Sequence edits in a 63-residue minibinder against an actinomycete sigma-70 subunit

The surface considered here is a patch of helices and connecting loops on the RNA polymerase subunit sigma-70 from Actinomycetes, a protein of the family that directs the polymerase to promoters. The sequence used may be only one domain of it. Nonpolar and aromatic target residues (Leu102, Tyr121, Phe122, Leu149, Leu152 and Leu156) lie among charged ones (Arg22, Glu101, Arg120, Asp124 and Arg153), so a binder must cover greasy ground while answering nearby charge. Structures and binding changes alike were computed by models; none was measured.

Target sequence: MARGYQREFEEFVRRASDRLVRTAYLLSGDRGHAEDIAQTALLRTARRWRAARRDPDAYARRVVVNLTKDRWRGLSRQPAEAVLDVDVAVPVHDGLAERDELLRAVRLLPAGQQAVLVLRYFDDLSVADTAAALGCSAGTVKSQTARALDRLRSALIEKENADVDR

The starting minibinder placed its first helix along this patch. Its Leu2, Leu3, Ile6, Leu9 and Ile10 made nonpolar contacts with the target, mainly around Leu149, Leu152 and Leu156, and its Asp7 formed a salt bridge with target Arg153. Further along the binder, Pro17 met Ser126, while Leu20 and Phe43 lay against Tyr121. This was the first baseline.

Starting design: MLLKLIDFLIENHDKEPEELKKEFIKFAKENKEYYVNHPKSPFGYNREGQGLTAEEFVKIVKE

Modelled complex:
Amino acid sequence: MARGYQREFEEFVRRASDRLVRTAYLLSGDRGHAEDIAQTALLRTARRWRAARRDPDAYARRVVVNLTKDRWRGLSRQPAEAVLDVDVAVPVHDGLAERDELLRAVRLLPAGQQAVLVLRYFDDLSVADTAAALGCSAGTVKSQTARALDRLRSALIEKENADVDR
Amino acid sequence: MLLKLIDFLIENHDKEPEELKKEFIKFAKENKEYYVNHPKSPFGYNREGQGLTAEEFVKIVKE
């Protein structure tokens, strides 16, 4: 009985760990912390495996989301105007190709809009799975997605007009 | 290209992941010169075991 659960959990880890790290990276912007976040999520899933095994992907993903929210927003350090400096500088990237241009634009959005775009389109989740991961309604996911895409479109139009003027 | 991608996402925002992936492949084939040279995608392209690899994606787009 316990061996069946352990093998089942080990199979889950093999198939899910890379995706969890990617999700953690996309939400936190920090490659070094992304692996720690994913590892913590897997450990918490293991400790609750009997309950979590009903849908372990959703369980672990919600842990990742909560850990990134805590790290990103829960700077319990006293508030200083320096807080504004932190949230824009979060993306640490290694100078990769222009495919990251979309990611850079996404990171300029409000955090809720950034999160729905990451989960829906970079992590390929349904509206329902995204809502479950974020702890909000499907309607909220849909409205935040629409707002986020509209803001991205507007920002890209403005950038393209500025580039033409050069 | 990013504006075309955003318009695609706006037009398909209510689709479930499997249908969205099919629509994205059609969109990528219509823009194949870009995607053959930039095979990374926000939809399911990733490391092995979670979606299409870059090589698999380019192969499909070239069909």

1. The first design carried one edit, Phe43→Arg, in a binder loop. Phe43 had rested against target Tyr121. Predicted affinity after Phe43→Arg stood far below that of the baseline, which was kept. The model could not place the variant with confidence, so no new contacts can be described. The likely reason is the loss of an aromatic side chain in favor of a charged one beside an aromatic target residue.

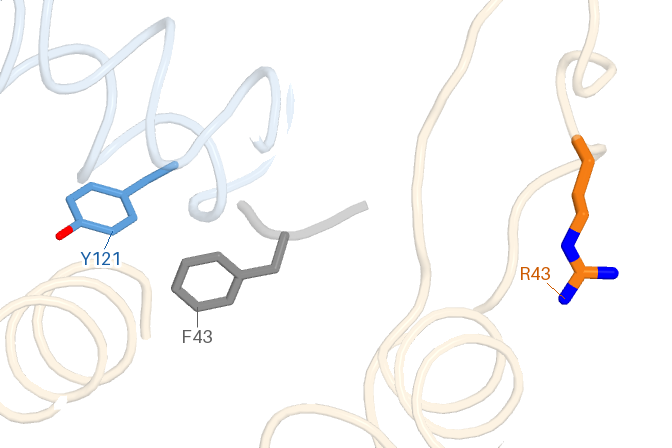
Close-up of Phe43→Arg laid onto the earlier design's pose, with the old side chain in gray, the new one in orange and target Tyr121 in blue. These views use one predicted model apiece and draw its polar contacts as dashes; a bond that most other predictions lack is treated as absent in the text.

2. The second design combined Leu2→Met + His13→Lys + Asn46→Leu. Leu2, in the first helix, had touched target Glu101, Leu102 and Leu156; His13, in a loop, had hydrogen-bonded through its backbone to Arg120; Asn46, in the third helix, had no steady contact. Consider these three edits together, which were predicted to improve binding; the design became the baseline. Met2 kept the contacts of Leu2, and Lys13 kept the backbone bond while also touching Ala146. Leu46 now lay against Tyr121, a plausible gain from replacing a polar side chain with a nonpolar one. The pose also shifted: binder Tyr45 reached Phe122, the Gly49 backbone bonded to Arg19, and Phe43 left Tyr121. The edits were not separated, so none can claim the gain.

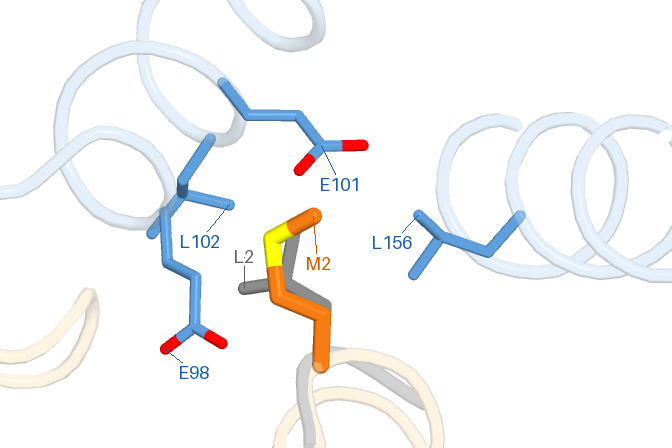
Close-up of Leu2→Met, with target Glu98, Glu101, Leu102 and Leu156.

3. The third design carried Leu9→His + Ile10→Met + Tyr45→Trp. In the first helix, Leu9 had covered target Tyr121 and Leu149, and Ile10 had covered Leu149 and Arg153. Tyr45, in the third helix, had touched Arg99, Leu103 and Phe122. Quick pass on the trio: predicted to hurt binding badly, and the baseline stayed. No trustworthy pose emerged. His9 would have put a more polar side chain against a largely nonpolar surface, which may have contributed, but the three effects cannot be told apart.

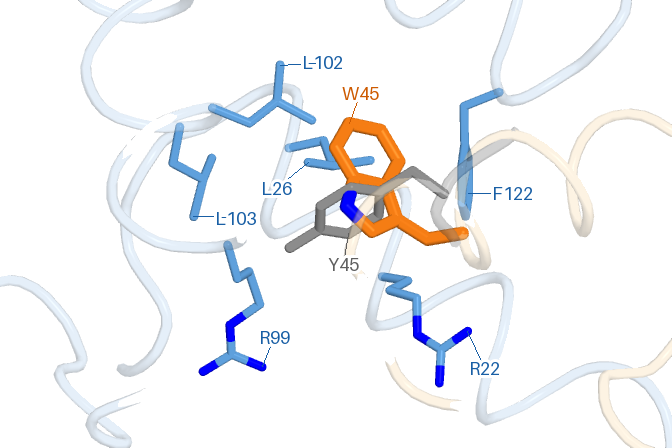
Close-up of Tyr45→Trp, with target Arg22, Leu26, Arg99, Leu102, Leu103 and Phe122.

4. The fourth design combined Asn37→Ser + Phe43→Tyr + Gln50→Phe + Phe57→Leu. Asn37, Phe43 and Phe57 had no steady target contact in the baseline, and Gln50 only grazed Asp124. Predicted affinity after these edits stood above that of the baseline, and all four were carried forward. Tyr43 now hydrogen-bonded to target Glu101 and touched Leu102. Ser37 and Leu57 still made no steady contact, and Phe50 only brushed Asp124. Tyr45, itself unedited, added a backbone hydrogen bond to Arg22 and a contact with Leu26. The hydroxyl that Tyr43 has and Phe43 lacks probably helped, though the gain belongs to the set.

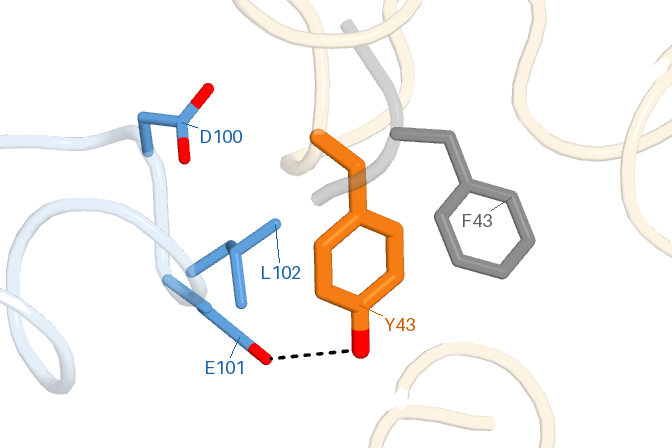
Close-up of Phe43→Tyr, with target Asp100, Glu101 and Leu102.

5. The fifth design carried Met2→Leu + Tyr43→Phe + Tyr45→Ile + Gly49→Asn. Met2 had touched target Glu101, Leu102 and Leu156, and Tyr43 had bonded to Glu101. Tyr45 had covered Leu26, Asp100, Leu103 and Phe122, with backbone bonds to Arg22 and Asp100. Gly49 had only light contact near Arg22 and Phe122. Consider this group, which was predicted to worsen binding greatly; the baseline was retained. Asn49 did gain side-chain hydrogen bonds to Arg22 and to the backbone of Tyr121 and Phe122, and binder Tyr34 bonded to Glu98. But Phe43 lost steady contact, and Ile45 kept only Arg99 and Phe122. Replacing a broad aromatic ring with a smaller side chain at position 45 may have cost more than the new polar bonds returned.

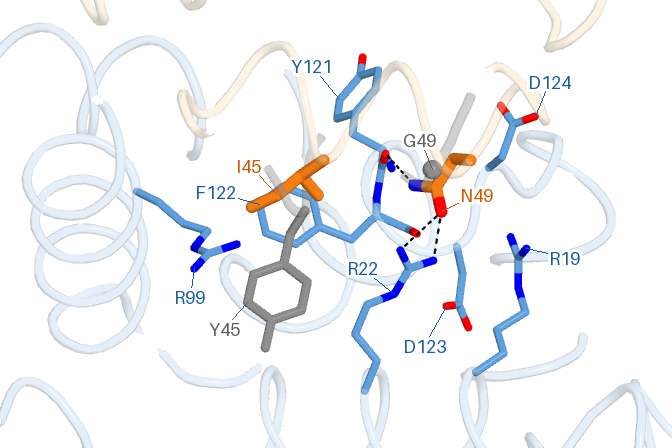
Close-up of Tyr45→Ile + Gly49→Asn, with target Arg19, Arg22, Arg99, Tyr121, Phe122, Asp123 and Asp124.

6. The sixth design combined Lys15→Leu + Pro42→Gly + Tyr43→Phe + Leu46→Phe. The Lys15 backbone had bonded to target Arg120. Pro42 had paired backbone to backbone with Glu101, Tyr43 had bonded to the same residue, and Leu46 had covered Leu102 and Tyr121. Quick pass on the four: predicted to hurt binding, so none was kept. Leu15 was left with only slight contact at Arg120. Gly42 held its backbone bond and added one to Leu102, and Phe46 extended to Phe122. Phe43 still touched Glu101 and Leu102 but, without a hydroxyl, could not hydrogen-bond through its side chain, which may explain part of the loss.

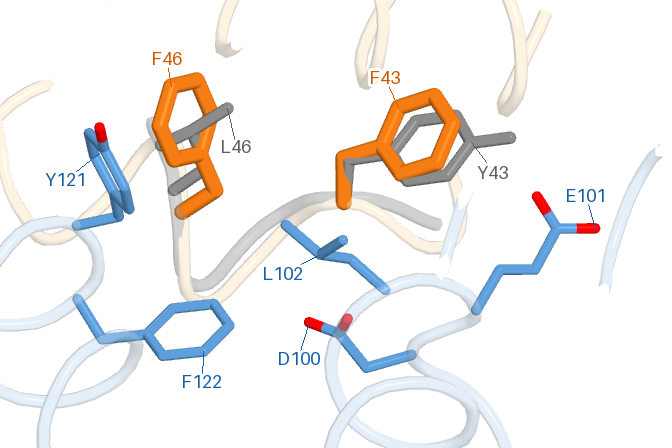
Close-up of Leu46→Phe + Tyr43→Phe, with target Asp100, Glu101, Leu102, Tyr121 and Phe122.

7. The seventh design carried Ile10→Val + Pro17→Ile + Pro42→Ile. Ile10 had covered target Leu149 and Arg153; Pro17, at the start of the second helix, had touched Asp124 and Ser126; Pro42 had met Glu101 through contact and a backbone bond. Predicted affinity after these edits stood far below that of the baseline, which remained in place. The modelled complex was too uncertain to read contacts from. Since all three swaps were between nonpolar residues, size or shape is a likelier cause than polarity, but no single edit can be blamed.

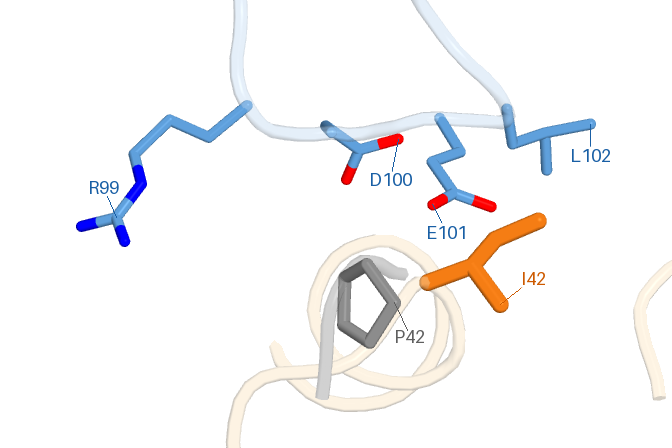
Close-up of Pro42→Ile laid onto the earlier design's pose, with target Arg99, Asp100, Glu101 and Leu102.

8. The eighth design carried Ser41→Asn alone, in the loop just before Pro42. Ser41 had made no steady contact with the target. Consider Ser41→Asn, which was predicted to improve binding; it was adopted into the baseline. The Asn41 backbone now hydrogen-bonded to target Arg99. Because that bond comes from the backbone, the contacts do not show what the new side chain itself contributed.

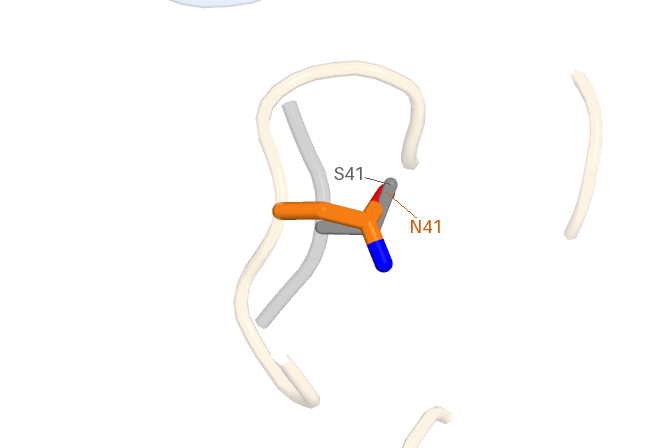
Close-up of Ser41→Asn, where no target residue is close enough to be drawn.

9. The ninth design combined Ile10→Phe + Tyr45→Trp + Gly49→Gln. Ile10 had covered target Leu149 and Arg153. Tyr45 had its wide set of contacts from Leu26 to Phe122, and Gly49 sat lightly near Arg22, Tyr121, Phe122 and Asp124. Quick pass on the three: predicted to be strongly harmful, and the baseline stood. The model settled on no dependable arrangement. Every edit enlarged a side chain, so crowding is a reasonable inference, though not one that can be pinned to a single position.

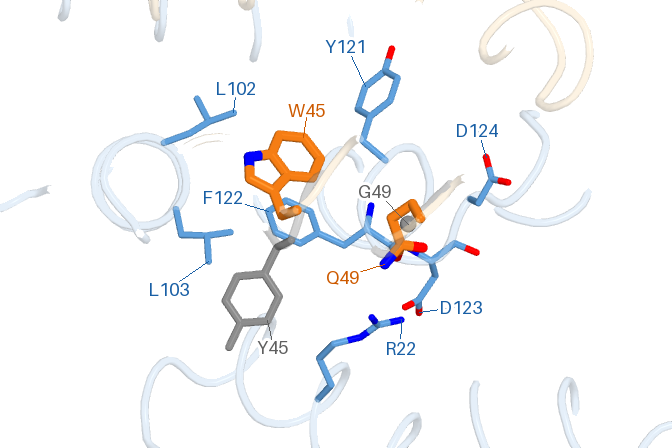
Close-up of Tyr45→Trp + Gly49→Gln, with target Arg22, Leu102, Leu103, Tyr121, Phe122, Asp123 and Asp124.

10. The tenth design carried Leu3→Glu alone, in the first helix. Leu3 had lain against target Arg153 and Leu156. Predicted affinity after Leu3→Glu stood below that of the baseline, which was kept. Glu3 lost those contacts and came near target Glu160, which carries the same charge; binder Phe50 picked up contact with Asp124. Exchanging a nonpolar contact for repulsion between two acids is the probable cause.

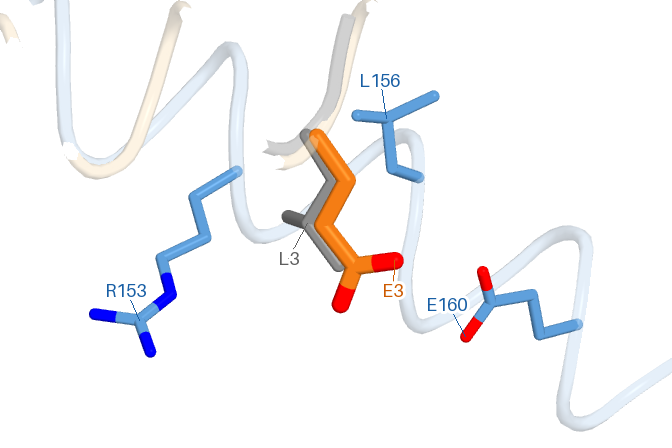
Close-up of Leu3→Glu, with target Arg153, Leu156 and Glu160.

11. The eleventh design carried Ile6→Met + Asp7→Gln + Lys13→Tyr + Tyr43→Arg. Ile6 had covered target Leu152 and Arg153, and Asp7 had formed its salt bridge with Arg153. Lys13 had touched Ala146 and bonded through its backbone to Arg120, and Tyr43 had bonded to Glu101. Consider these four together, which were predicted to worsen binding severely; none was retained. No reliable pose was available for comparison. Gln7 has no charge with which to answer Arg153, a likely contributor among several.

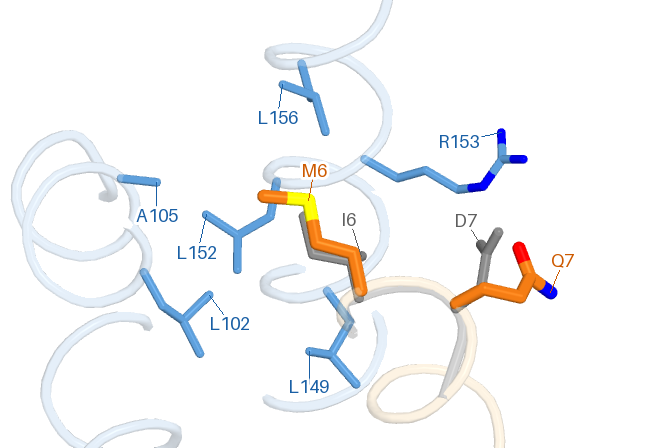
Close-up of Ile6→Met + Asp7→Gln laid onto the earlier design's pose, with target Leu102, Ala105, Leu149, Leu152, Arg153 and Leu156.

12. The twelfth design combined Glu16→Lys + Tyr43→Phe + Tyr45→Phe + Gly49→Val. Glu16 had only grazed target Ser126 and Val127, and Gly49 had been similarly light near Phe122. Tyr43 had bonded to Glu101, and Tyr45 had held its contacts and backbone bonds around Arg22, Asp100 and Phe122. Quick pass on the set: predicted to hurt binding heavily, leaving the baseline unchanged. The binder's position could not be modelled with confidence. Phe43 lacks the hydroxyl needed for the side-chain bond to Glu101, but an earlier baseline had carried Phe43, so this is unlikely to be the whole story.

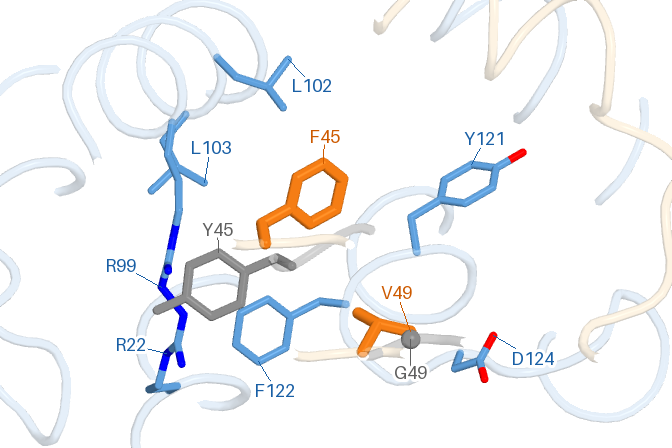
Close-up of Tyr45→Phe + Gly49→Val, with target Arg22, Arg99, Leu102, Leu103, Tyr121, Phe122 and Asp124.

13. The thirteenth design carried Ile6→Asp + Glu16→Leu + Pro17→Arg. Ile6 had covered target Leu152 and Arg153, Glu16 had only light contact near Ser126 and Val127, and Pro17 had touched Asp124 and Ser126. Predicted affinity after these edits stood far below that of the baseline, which was retained. Once more the model offered no firm placement. Asp6 would have put a charge where a nonpolar side chain had met Leu152, a plausible but unisolated cause.

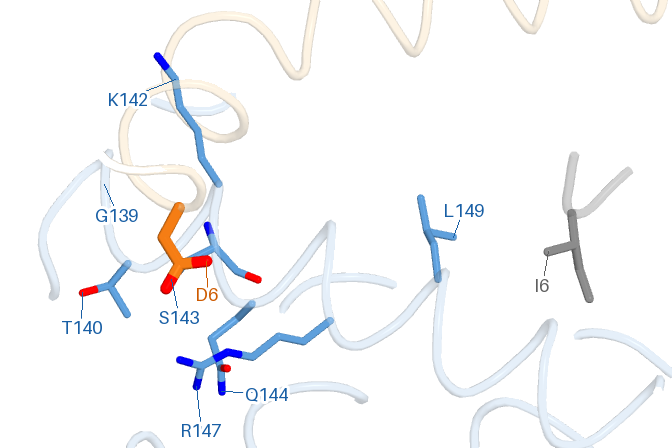
Close-up of Ile6→Asp laid onto the earlier design's pose, with target Gly139, Thr140, Lys142, Ser143, Gln144, Arg147 and Leu149.

14. The fourteenth design carried Met2→Leu alone, restoring the starting residue in the first helix. Met2 had touched target Glu101 and Leu156. Consider Met2→Leu, which was predicted to worsen binding; Met2 stayed. Leu2 touched both residues and Leu102 as well, so the contacts do not explain the loss.

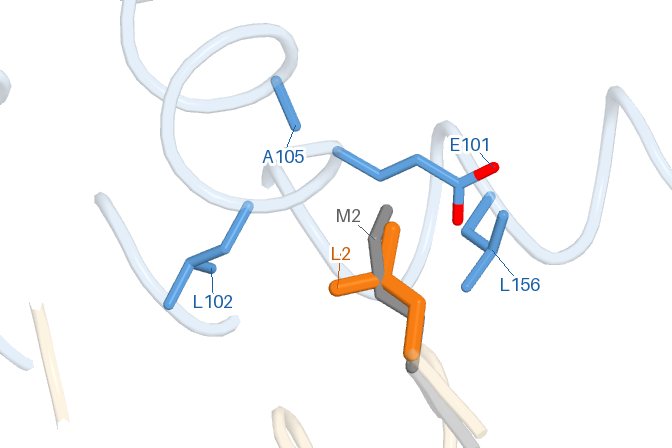
Close-up of Met2→Leu, with target Glu101, Leu102, Ala105 and Leu156.

15. The fifteenth design carried Leu20→Val alone, in the second helix. Leu20 had rested against target Tyr121. Quick pass on Leu20→Val: predicted to be about neutral for binding, and the baseline was left as it was. The shorter Val20 no longer held steady contact with Tyr121, which suggests that this contact contributed little.

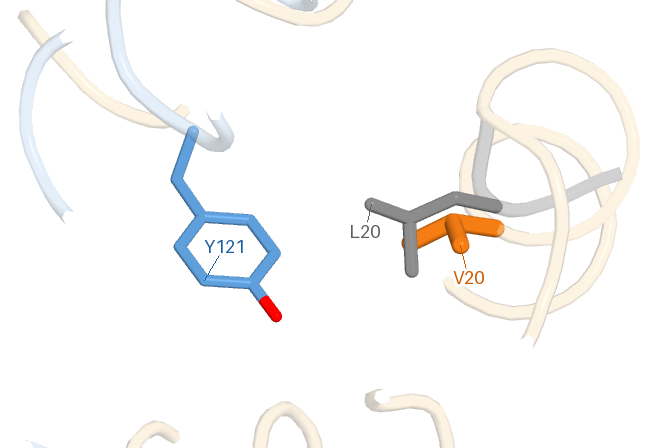
Close-up of Leu20→Val, with target Tyr121.

16. The sixteenth design combined Leu20→His + Tyr45→Arg + Phe50→Leu. Leu20 had touched target Tyr121, Tyr45 had covered Leu26, Asp100, Leu103 and Phe122, and Phe50 had only brushed Asp124. Predicted affinity after these edits stood far below that of the baseline, which again survived. His20 still met Tyr121, and Leu50 touched Asp124. Arg45 kept its backbone bonds and formed a salt bridge with Glu98, but it lost Leu26 and sat near Arg22. Elsewhere, Tyr43 lost its bond to Glu101 and Leu46 its contact with Leu102. Like charge beside Arg22 may have offset the new salt bridge.

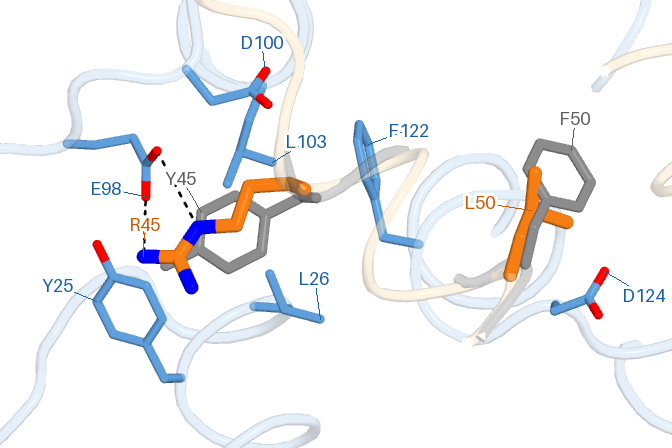
Close-up of Tyr45→Arg + Phe50→Leu, with target Tyr25, Leu26, Glu98, Asp100, Leu103, Phe122 and Asp124.

The best design overall was therefore the baseline set by the eighth design: the starting sequence with Leu2→Met, His13→Lys, Asn37→Ser, Ser41→Asn, Phe43→Tyr, Asn46→Leu, Gln50→Phe and Phe57→Leu. It was predicted to bind far better than the start, with a confidently modelled interface.

Final design: MMLKLIDFLIENKDKEPEELKKEFIKFAKENKEYYVSHPKNPYGYLREGFGLTAEELVKIVKE

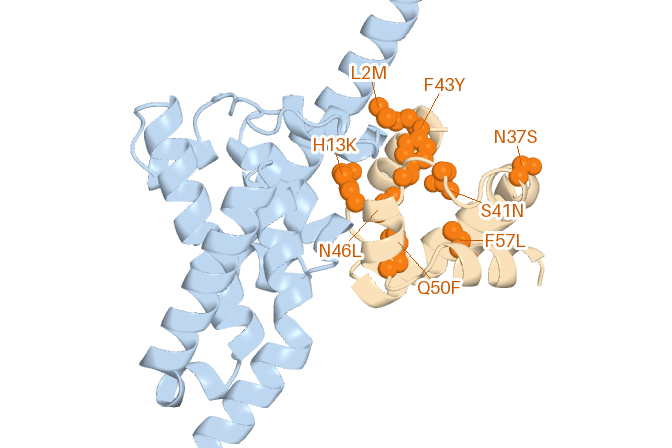
The whole final complex, with the target in pale blue, the binder in pale orange and the side chains that differ from the start as orange spheres.

What this target wants from a binder, as far as the predictions go, is a nonpolar first helix with one well-placed acid. Leu3, Ile6, Leu9 and Ile10 covered the ground from Tyr121 and Leu149 to Leu156, while Asp7 answered Arg153. The single edit at position 3 spoke against an acid there. Replacements at 6, 7, 9 and 10 all fared much worse, but always in company. Position 2 favored Met over Leu for reasons the contacts do not reveal.

The second region runs from position 41 to 46. The predictions favored Asn41, tested alone, and Tyr43, whose hydroxyl can reach Glu101; Arg43 did badly, once on its own. Tyr45 is best left intact, since designs with Trp, Ile, Phe or Arg there were all far worse, though none tested the position alone. Leu46 suited the nonpolar ground by Leu102 and Tyr121. Designs that replaced Pro17, Pro42 or Gly49 also lost out, again without isolating the cause. Position 20 looked more forgiving, as Val served about as well as Leu.

The predictions therefore favor keeping nonpolar side chains on the greasy patch, matching charge to Arg153, and avoiding acids near Glu160 or added bulk at Gly49. They also caution against counting contacts alone: new hydrogen bonds and a new salt bridge both appeared in designs predicted to be far worse.